Student: A threonine stands out on this target, set in a loop among charged neighbours: an aspartate and an arginine before it, another aspartate after. The protein is a DUF427 domain-containing protein from Actinomycetes, or possibly one domain of it, and its partner is a 91-residue minibinder.

The target sequence is: MDALRSHRHVRIELDDVLLAETECPVLLFETGLPTRYYIDRTDIDFSHLKPSPTQTICPYKGITSGYWSVEIGERLHPDLAWTYRHPTISVVEIAGMVAFYNEKLDIYVDQALLSRPSTHFG

The starting binder is: HHHHHREERIVYYLFDQLEDVQEKFQQMMANNAGVEEYIKLIKLIEYLIKENERLLRRYNDYRIRMILRRLYRVLRKAERQLRRRRRRRPQ

Backbone model:
């Protein structure tokens, strides 16, 4: 498991609505998972994000400190984003940043739309 | 040991302060805040940067360096917004 600071341009959309855009993501590479793009909170449009009480535990990253659903118009997409405020030391670079499920929304890296991966998350 | 436990508490509080500032910035963006609000936020961020720099010299903790990078990022964003708001002024 490896967390890398990057200067790639990352844009995250759902239903053609911009949720986040950054030029300094942290890329998290985990065996058996798609690359997750962690985004600084100041690069996220929280007006579409609704706090959720969901919490998950990863033995390698720690306990999530927050989850958000995404609301667009009258549609609510449950639990699409998460954060680790105090992750394990091995991935401290992601602390307080927000990641989105690649499986359930559109991620553009350097303007190229990524294929949505197939995982048990979605 | 008290020193190690105190260091962990300090790092947690510094993350809290960073998140409070990031949230305040987001609220100000959403509410189209004015010049005076951005000046106040910038002064708070500058104070937090100095506090984090002092604590980094004492503890040399990687998490404090990371918090500093993020404080500088929100500072730059707030300064851009302050400049943008000043250019909007008539006269």
């Amino acid at each position: 498991m490896d967390a890398l600071r990057s200067h790639r341009h990352v844009r995250i959309e759902l239903d053609d609505v911009l949720l986040a855009e950054t030029e300094c993501p942290v890329l998290l590479f985990e065996t058996g998972l798609p690359t997750r793009y962690y985004i600084d909170r100041t690069d996220i449009d929280f007006s579409h994000l609704k706090p959720s009480p969901t919490q998950t535990i990863c033995p390698y990253k720690g306990i999530t400190s927050g989850y958000w659903s995404v609301e667009i118009g009258e549609r609510l997409h449950p639990d699409l984003a998460w954060t680790y405020r105090h992750p394990t030391i091995s991935v401290v670079e992601i602390a307080g940043m927000v990641a989105f499920y690649n499986e359930k929304l559109d991620i553009y890296v350097d303007q190229a739309l990524l294929s949505r991966p197939s995982t048990h998350f979605g | 040991h008290h020193h190690h436990h105190r260091e962990e508490r300090i790092v947690y509080y510094l993350f809290d302060q960073l998140e409070d500032v990031q949230e305040k910035f987001q609220q100000m963006m959403a509410n189209n805040a004015g010049v005076e609000e951005y000046i106040k936020l910038i002064k708070l961020i500058e104070y937090l940067i100095k506090e984090n720099e002092r604590l980094l010299r004492r503890y040399n903790d990687y998490r404090i360096r990371m918090i500093l990078r993020r404080l500088y990022r929100v500072l730059r964003k707030a300064e851009r917004q302050l400049r943008r708001r000043r250019r909007r002024r008539p006269q």

How do they meet?

Tutor: All structures and binding effects here are computational predictions, with no experimental measurements behind them. That threonine is the target's Thr42, and the binder's first and third helices both touch it. The first helix also reaches target Arg41, Arg85 and His86. The third lies against target Asp40, Asp43 and the stretch from Val92 to Met97. Each mutant is compared with the template, meaning the best design so far.

Student: What happens on changing binder arginine 73 to histidine?

Tutor: Predicted affinity increases greatly, and this mutant becomes the template. Arg73, in the third helix, rests against target Cys24 and Asp40 and forms salt bridges with Asp40 and Asp43. Histidine keeps the packing and hydrogen-bonds to Asp43 instead. The gain comes despite losing those bridges and some first-helix contacts with target Arg41 and Thr42. Perhaps a compact polar ring fits here better than a long, flexible cation.

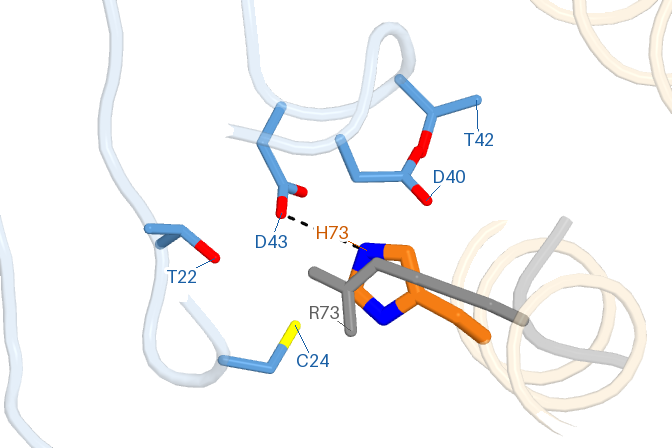
Binder arginine 73 to histidine near target Cys24, Asp40 and Asp43, with the old side chain gray, the new one orange and target residues blue. Dashes in these pictures mark polar contacts in a single prediction; the text goes by what most predictions agree on, which may be fewer bonds.

Student: And arginine 70 to alanine, on the same helix?

Tutor: That mutant is predicted to bind far worse. Arg70 hydrogen-bonds to the backbone of target Glu93 and Ala95 and lies against Met97. Alanine has neither the reach nor the donor groups for this, and the binder can no longer be placed reliably. The arginine probably acts as an anchor.

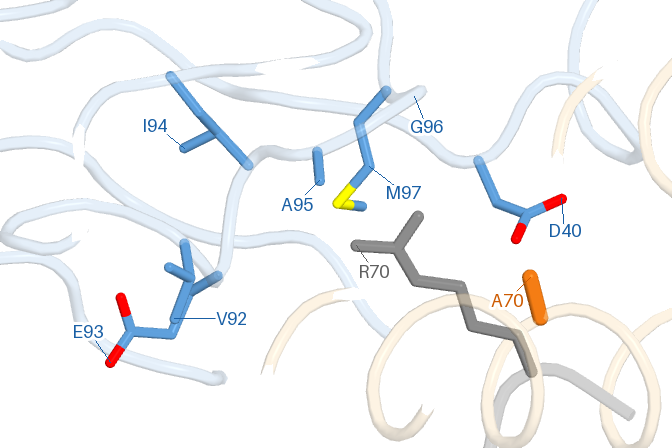
Binder arginine 70 to alanine, with target Glu93, Ala95 and Met97.

Student: What about tyrosine 62 to leucine?

Tutor: Predicted affinity decreases sharply. Tyr62, earlier in the third helix, covers the target's hydrophobic Ile89 and Val92. Leucine might seem a natural partner for them, but it makes no lasting contact and the binder adopts a different position. With the whole arrangement changed, it is hard to blame the local packing alone.

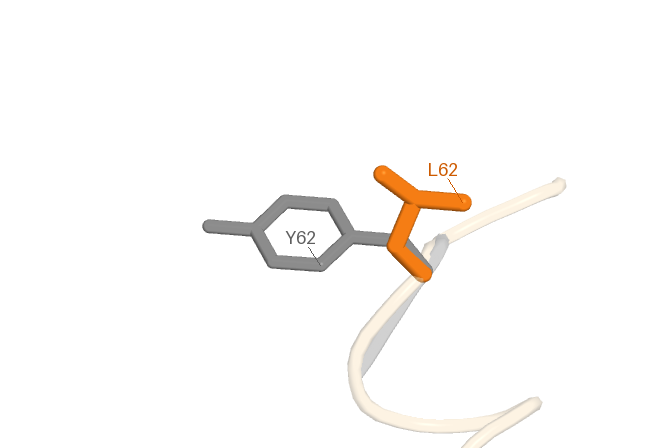
Binder tyrosine 62 to leucine, with the old binder overlaid on the new pose and no target residue near enough to draw.

Student: How does methionine 66 to glutamate fare?

Tutor: Predicted affinity is essentially unchanged, so the methionine stays. It sits against target Val92 and Ala95, whereas glutamate touches Val92 and Glu93 and forms a salt bridge with Arg5. Binder Glu19 regains a bridge to target Arg41, but binder Arg69 loses its own to Glu93. The gains and losses may simply cancel.

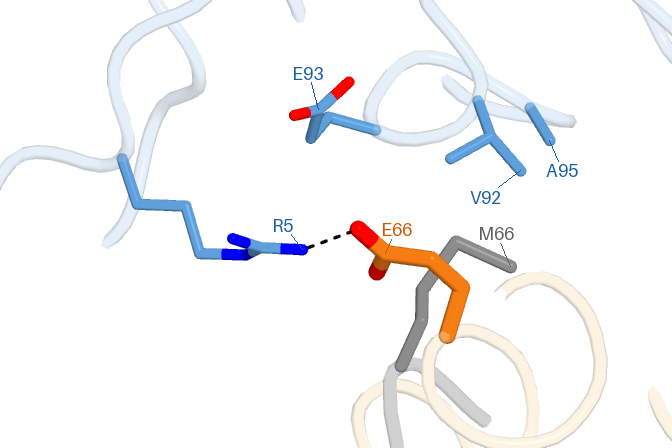
Binder methionine 66 to glutamate, with target Arg5, Val92, Glu93 and Ala95.

Student: Suppose we change histidine 73 to phenylalanine?

Tutor: The mutant is predicted to bind much worse. Phenylalanine still lies against target Cys24 and Asp40, but cannot make the histidine's hydrogen bond to Asp43. A purely nonpolar ring probably suits these acidic neighbours poorly, since it covers them without offering a polar partner.

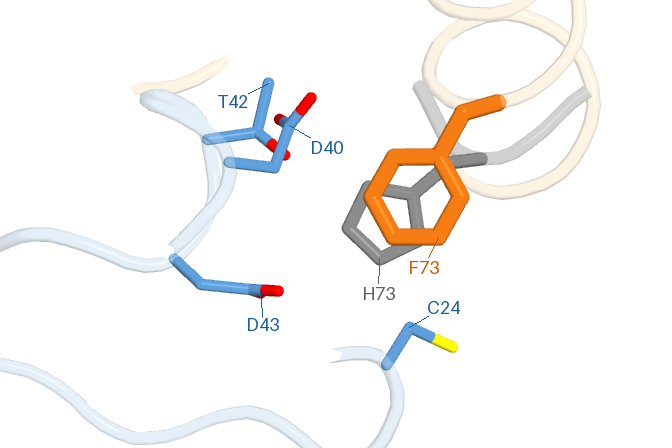
Binder histidine 73 to phenylalanine, with target Cys24, Asp40 and Asp43.

Student: In the first helix, what does phenylalanine 15 to asparagine do?

Tutor: It brings a large decrease in predicted affinity. Phe15 fits against target Arg85 and Ala95, while the smaller, polar asparagine only grazes Arg85. The binder shifts, and its Arg69 and Arg70 both lose their bonds to target Glu93. This suggests that the ring helps seat the third helix as well as its own.

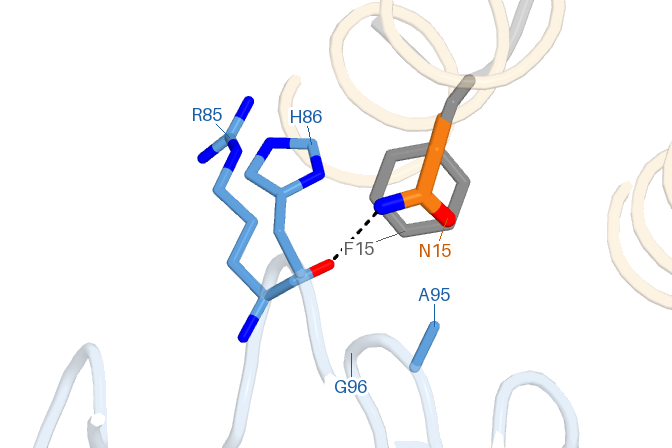
Binder phenylalanine 15 to asparagine, with target Arg85, His86 and Ala95.

Student: What comes of arginine 69 to tyrosine?

Tutor: Predicted binding is far worse. Arg69, in the third helix, forms a salt bridge with target Glu93 while pressing against the like-charged Arg5. Tyrosine keeps the contact with Arg5 and removes the charge conflict, but gives up the bridge. Binder Tyr62 also loses touch with target Ile89. The attraction to Glu93 seems to outweigh any repulsion from Arg5.

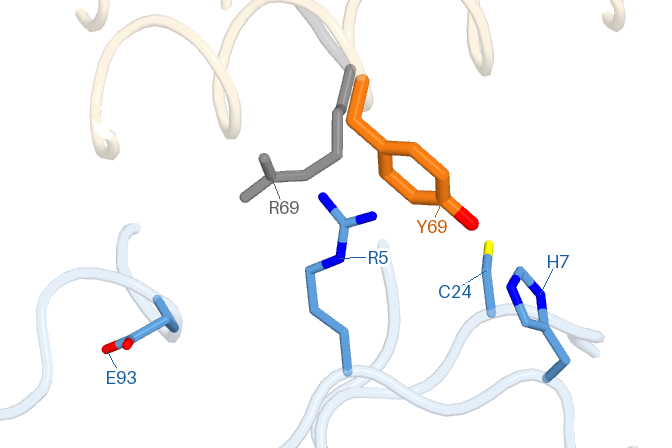
Binder arginine 69 to tyrosine, with target Arg5 and Glu93.

Student: And valine 74 to isoleucine?

Tutor: Predicted affinity decreases steeply. Both side chains meet target Thr42 from the third helix, so the local contact does not explain it. Elsewhere some contacts form, while binder Gln22 leaves Thr42 and Gln26 loses its bond to the backbone of target Arg41. Possibly the extra carbon crowds a tight spot and nudges the first helix off that loop.

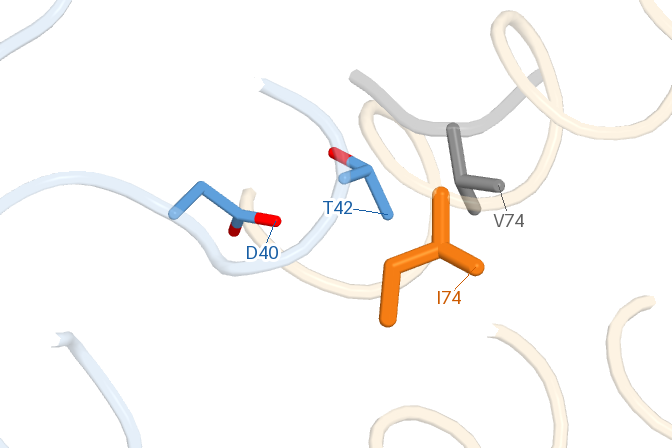
Binder valine 74 to isoleucine, with target Asp40 and Thr42.

Student: What is the effect of glutamate 19 to arginine?

Tutor: This mutant is predicted to bind worse. Glu19, in the first helix, lies along target Arg85 and forms a salt bridge with it. The mutation puts a positive charge beside that arginine instead, and the binder shifts. Swapping attraction for repulsion is the likely cause.

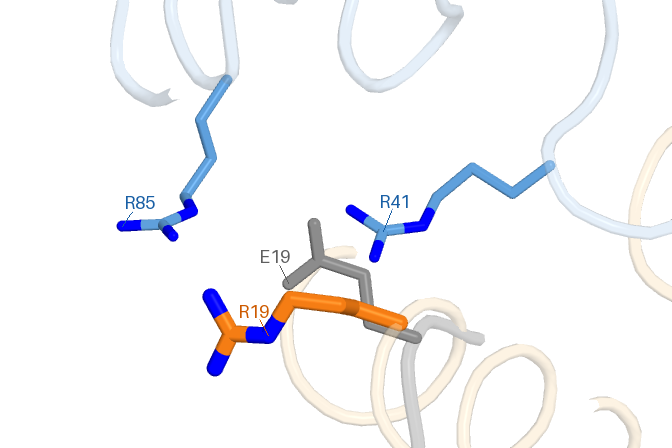
Binder glutamate 19 to arginine, with target Arg41 and Arg85.

Student: How about glutamine 26 to asparagine?

Tutor: Predicted affinity increases, making this the new template, with His73 and Asn26 together. Gln26, further along the first helix, hydrogen-bonds to both the backbone and side chain of target Arg41 and touches Phe46. Asparagine keeps only the backbone bond, so the contacts alone do not account for the gain. A shorter amide may make that bond with less flexibility to give up.

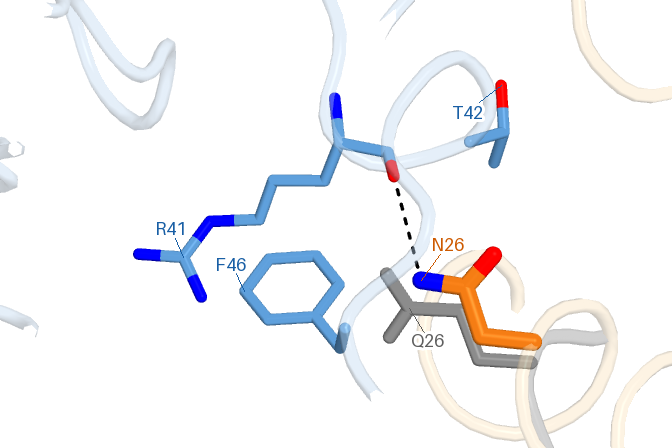
Binder glutamine 26 to asparagine, with target Arg41, Thr42 and Phe46.

Student: What follows from glutamate 23 to aspartate?

Tutor: Predicted affinity holds about level, and the template keeps its glutamate. Glu23, in the first helix, has no consistent contact with the target, whereas aspartate forms a salt bridge with target Arg41. An exposed charge pair may add little, because water already satisfies both partners.

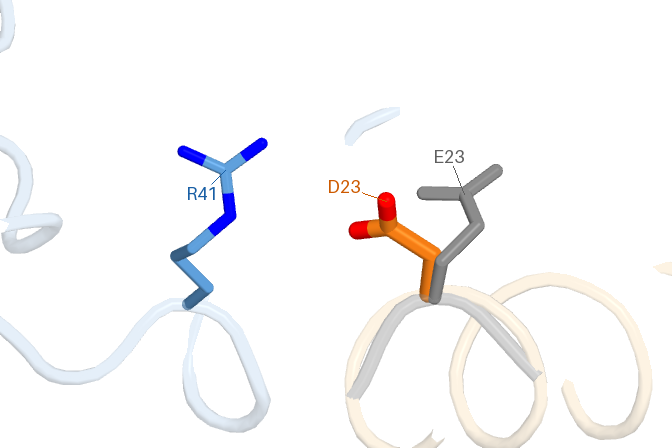
Binder glutamate 23 to aspartate, with target Arg41.

Student: And arginine 70 to tyrosine?

Tutor: It is predicted to bind far worse. As with alanine, no dependable placement of the binder emerges. Tyrosine has bulk and a hydroxyl, but presumably cannot reproduce the way arginine's guanidinium group engages the backbone of target Glu93 and Ala95. Size alone appears insufficient.

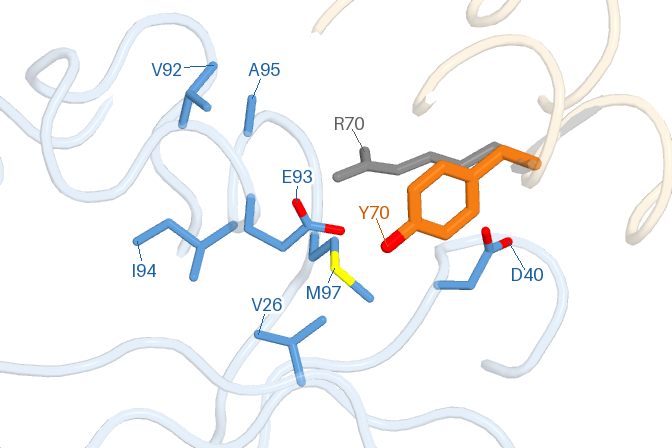
Binder arginine 70 to tyrosine, with the mutant overlaid on the template's pose near target Glu93, Ala95 and Met97.

Student: What does phenylalanine 25 to tyrosine give?

Tutor: There is no real change in predicted affinity, so Phe25 remains. Either ring rests against target Thr42 from the first helix. The added hydroxyl finds no new partner and seems to be tolerated without helping.

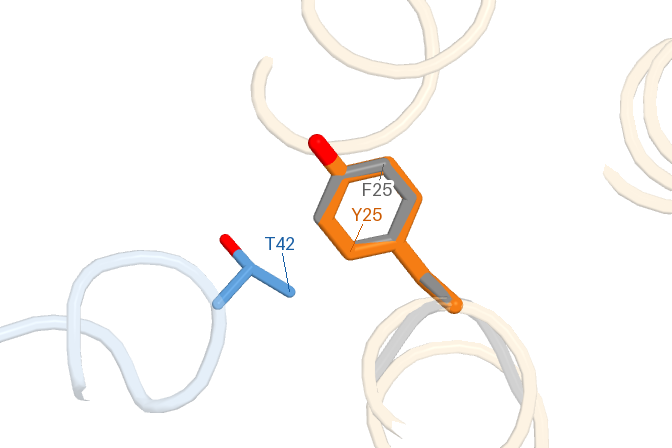
Binder phenylalanine 25 to tyrosine, with target Thr42.

Student: How does arginine 70 to asparagine compare with the template?

Tutor: Predicted affinity decreases greatly. Asparagine can donate hydrogen bonds, but is probably too short to reach the target backbone at Glu93 and Ala95, and it holds no stable contact. The binder shifts, with its Phe15 leaving target Ala95 and its Tyr62 and Arg63 leaving Val92. Taken with alanine and tyrosine, this suggests a need for arginine's combination of reach, donors and perhaps charge.

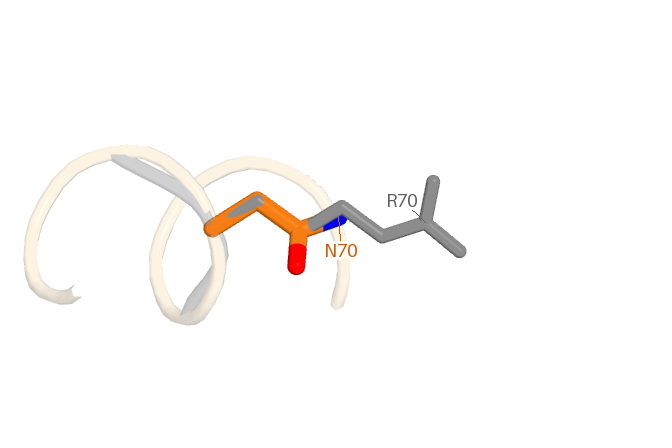
Binder arginine 70 to asparagine, with the old binder overlaid on the new pose and no target residue close enough to show.

Student: What about phenylalanine 25 to methionine?

Tutor: That mutant is predicted to bind much worse. The model no longer settles on a position for the binder, so nothing firm can be said about methionine's contacts. Since tyrosine is tolerated, a flat, rigid ring against target Thr42 may matter more than hydrophobicity alone.

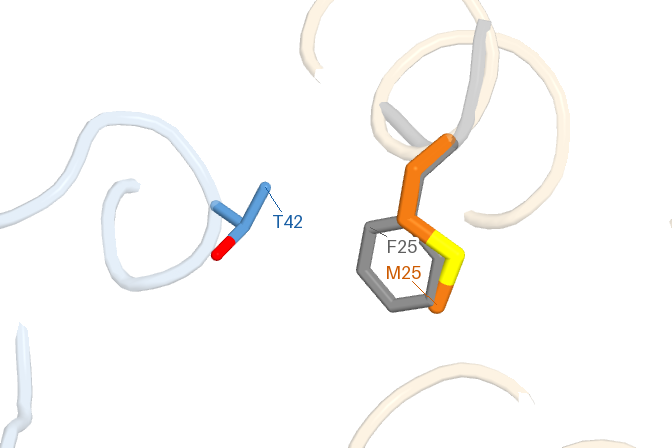
Binder phenylalanine 25 to methionine, with the mutant overlaid on the template's pose beside target Thr42.

Student: And histidine 73 to alanine?

Tutor: The decrease in predicted affinity is large. Alanine loses both the packing on target Cys24 and Asp40 and the hydrogen bond to Asp43. The binder moves, and its neighbouring Val74 comes away from target Thr42. Of the side chains tried here, histidine appears best at combining a compact fit with a polar bond.

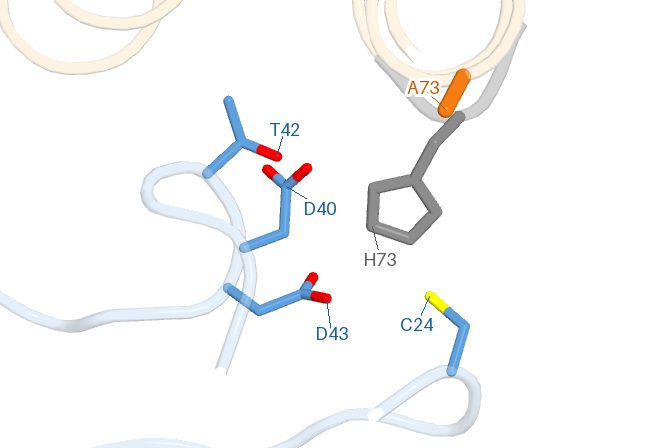
Binder histidine 73 to alanine, with target Cys24, Asp40, Thr42 and Asp43.

Student: What happens with tyrosine 62 to aspartate?

Tutor: Predicted affinity stays about the same, and the tyrosine is kept. Aspartate gives up the packing on target Ile89 and only brushes Val92. However, binder Arg63 picks up Ile89, and Phe15 gains target His86 and Gly96, which may compensate. The ring is therefore not indispensable, and the contacts leave it unclear why leucine fares so much worse.

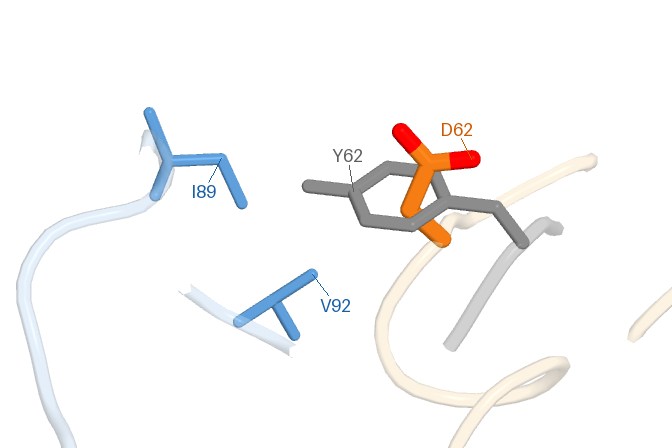
Binder tyrosine 62 to aspartate, with target Ile89 and Val92.

Student: Which design comes out best overall?

Tutor: The one carrying arginine 73 to histidine and glutamine 26 to asparagine. It is predicted to bind far better than the starting binder, and its interface is modelled with confidence.

Its sequence is: HHHHHREERIVYYLFDQLEDVQEKFNQMMANNAGVEEYIKLIKLIEYLIKENERLLRRYNDYRIRMILRRLYHVLRKAERQLRRRRRRRPQ

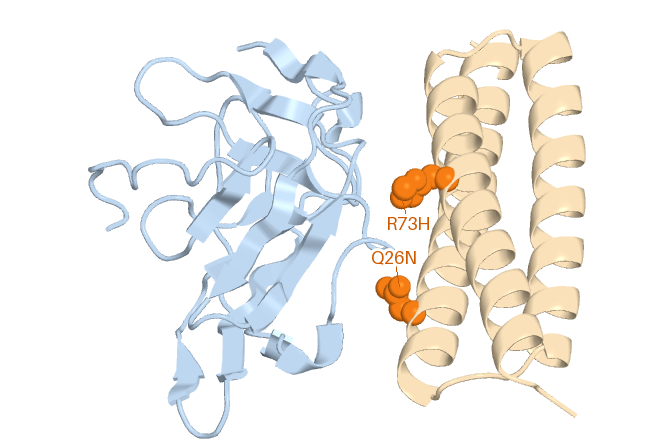
The whole final complex, with the target pale blue, the binder pale orange and the mutated side chains, Asn26 and His73, as orange spheres.

Student: So what does this target want from a binder?

Tutor: The predictions favor a close fit from both helices. On the third, they favor arginine at 70 to bond with the backbone of target Glu93 and Ala95, arginine at 69 to pair with Glu93, and histidine at 73 to lie against Cys24 and Asp40 while bonding to Asp43. Target Thr42 is best met by the binder's small Val74 and an aromatic ring at 25. On the first helix, they also favor Phe15 against target Arg85 and Ala95, an acid at 19 facing Arg85, and the short amide Asn26 at the backbone of Arg41.

Binder positions 23 and 66 tolerate the changes tried, though their new salt bridges bring no predicted gain, and position 62 accepts aspartate but not leucine. The predictions argue against replacing Arg70, removing the charge at 69, putting a nonpolar side chain at 73, adding bulk at 74, losing the rings at 15 or 25, and setting a positive charge at 19 against the target's Arg85.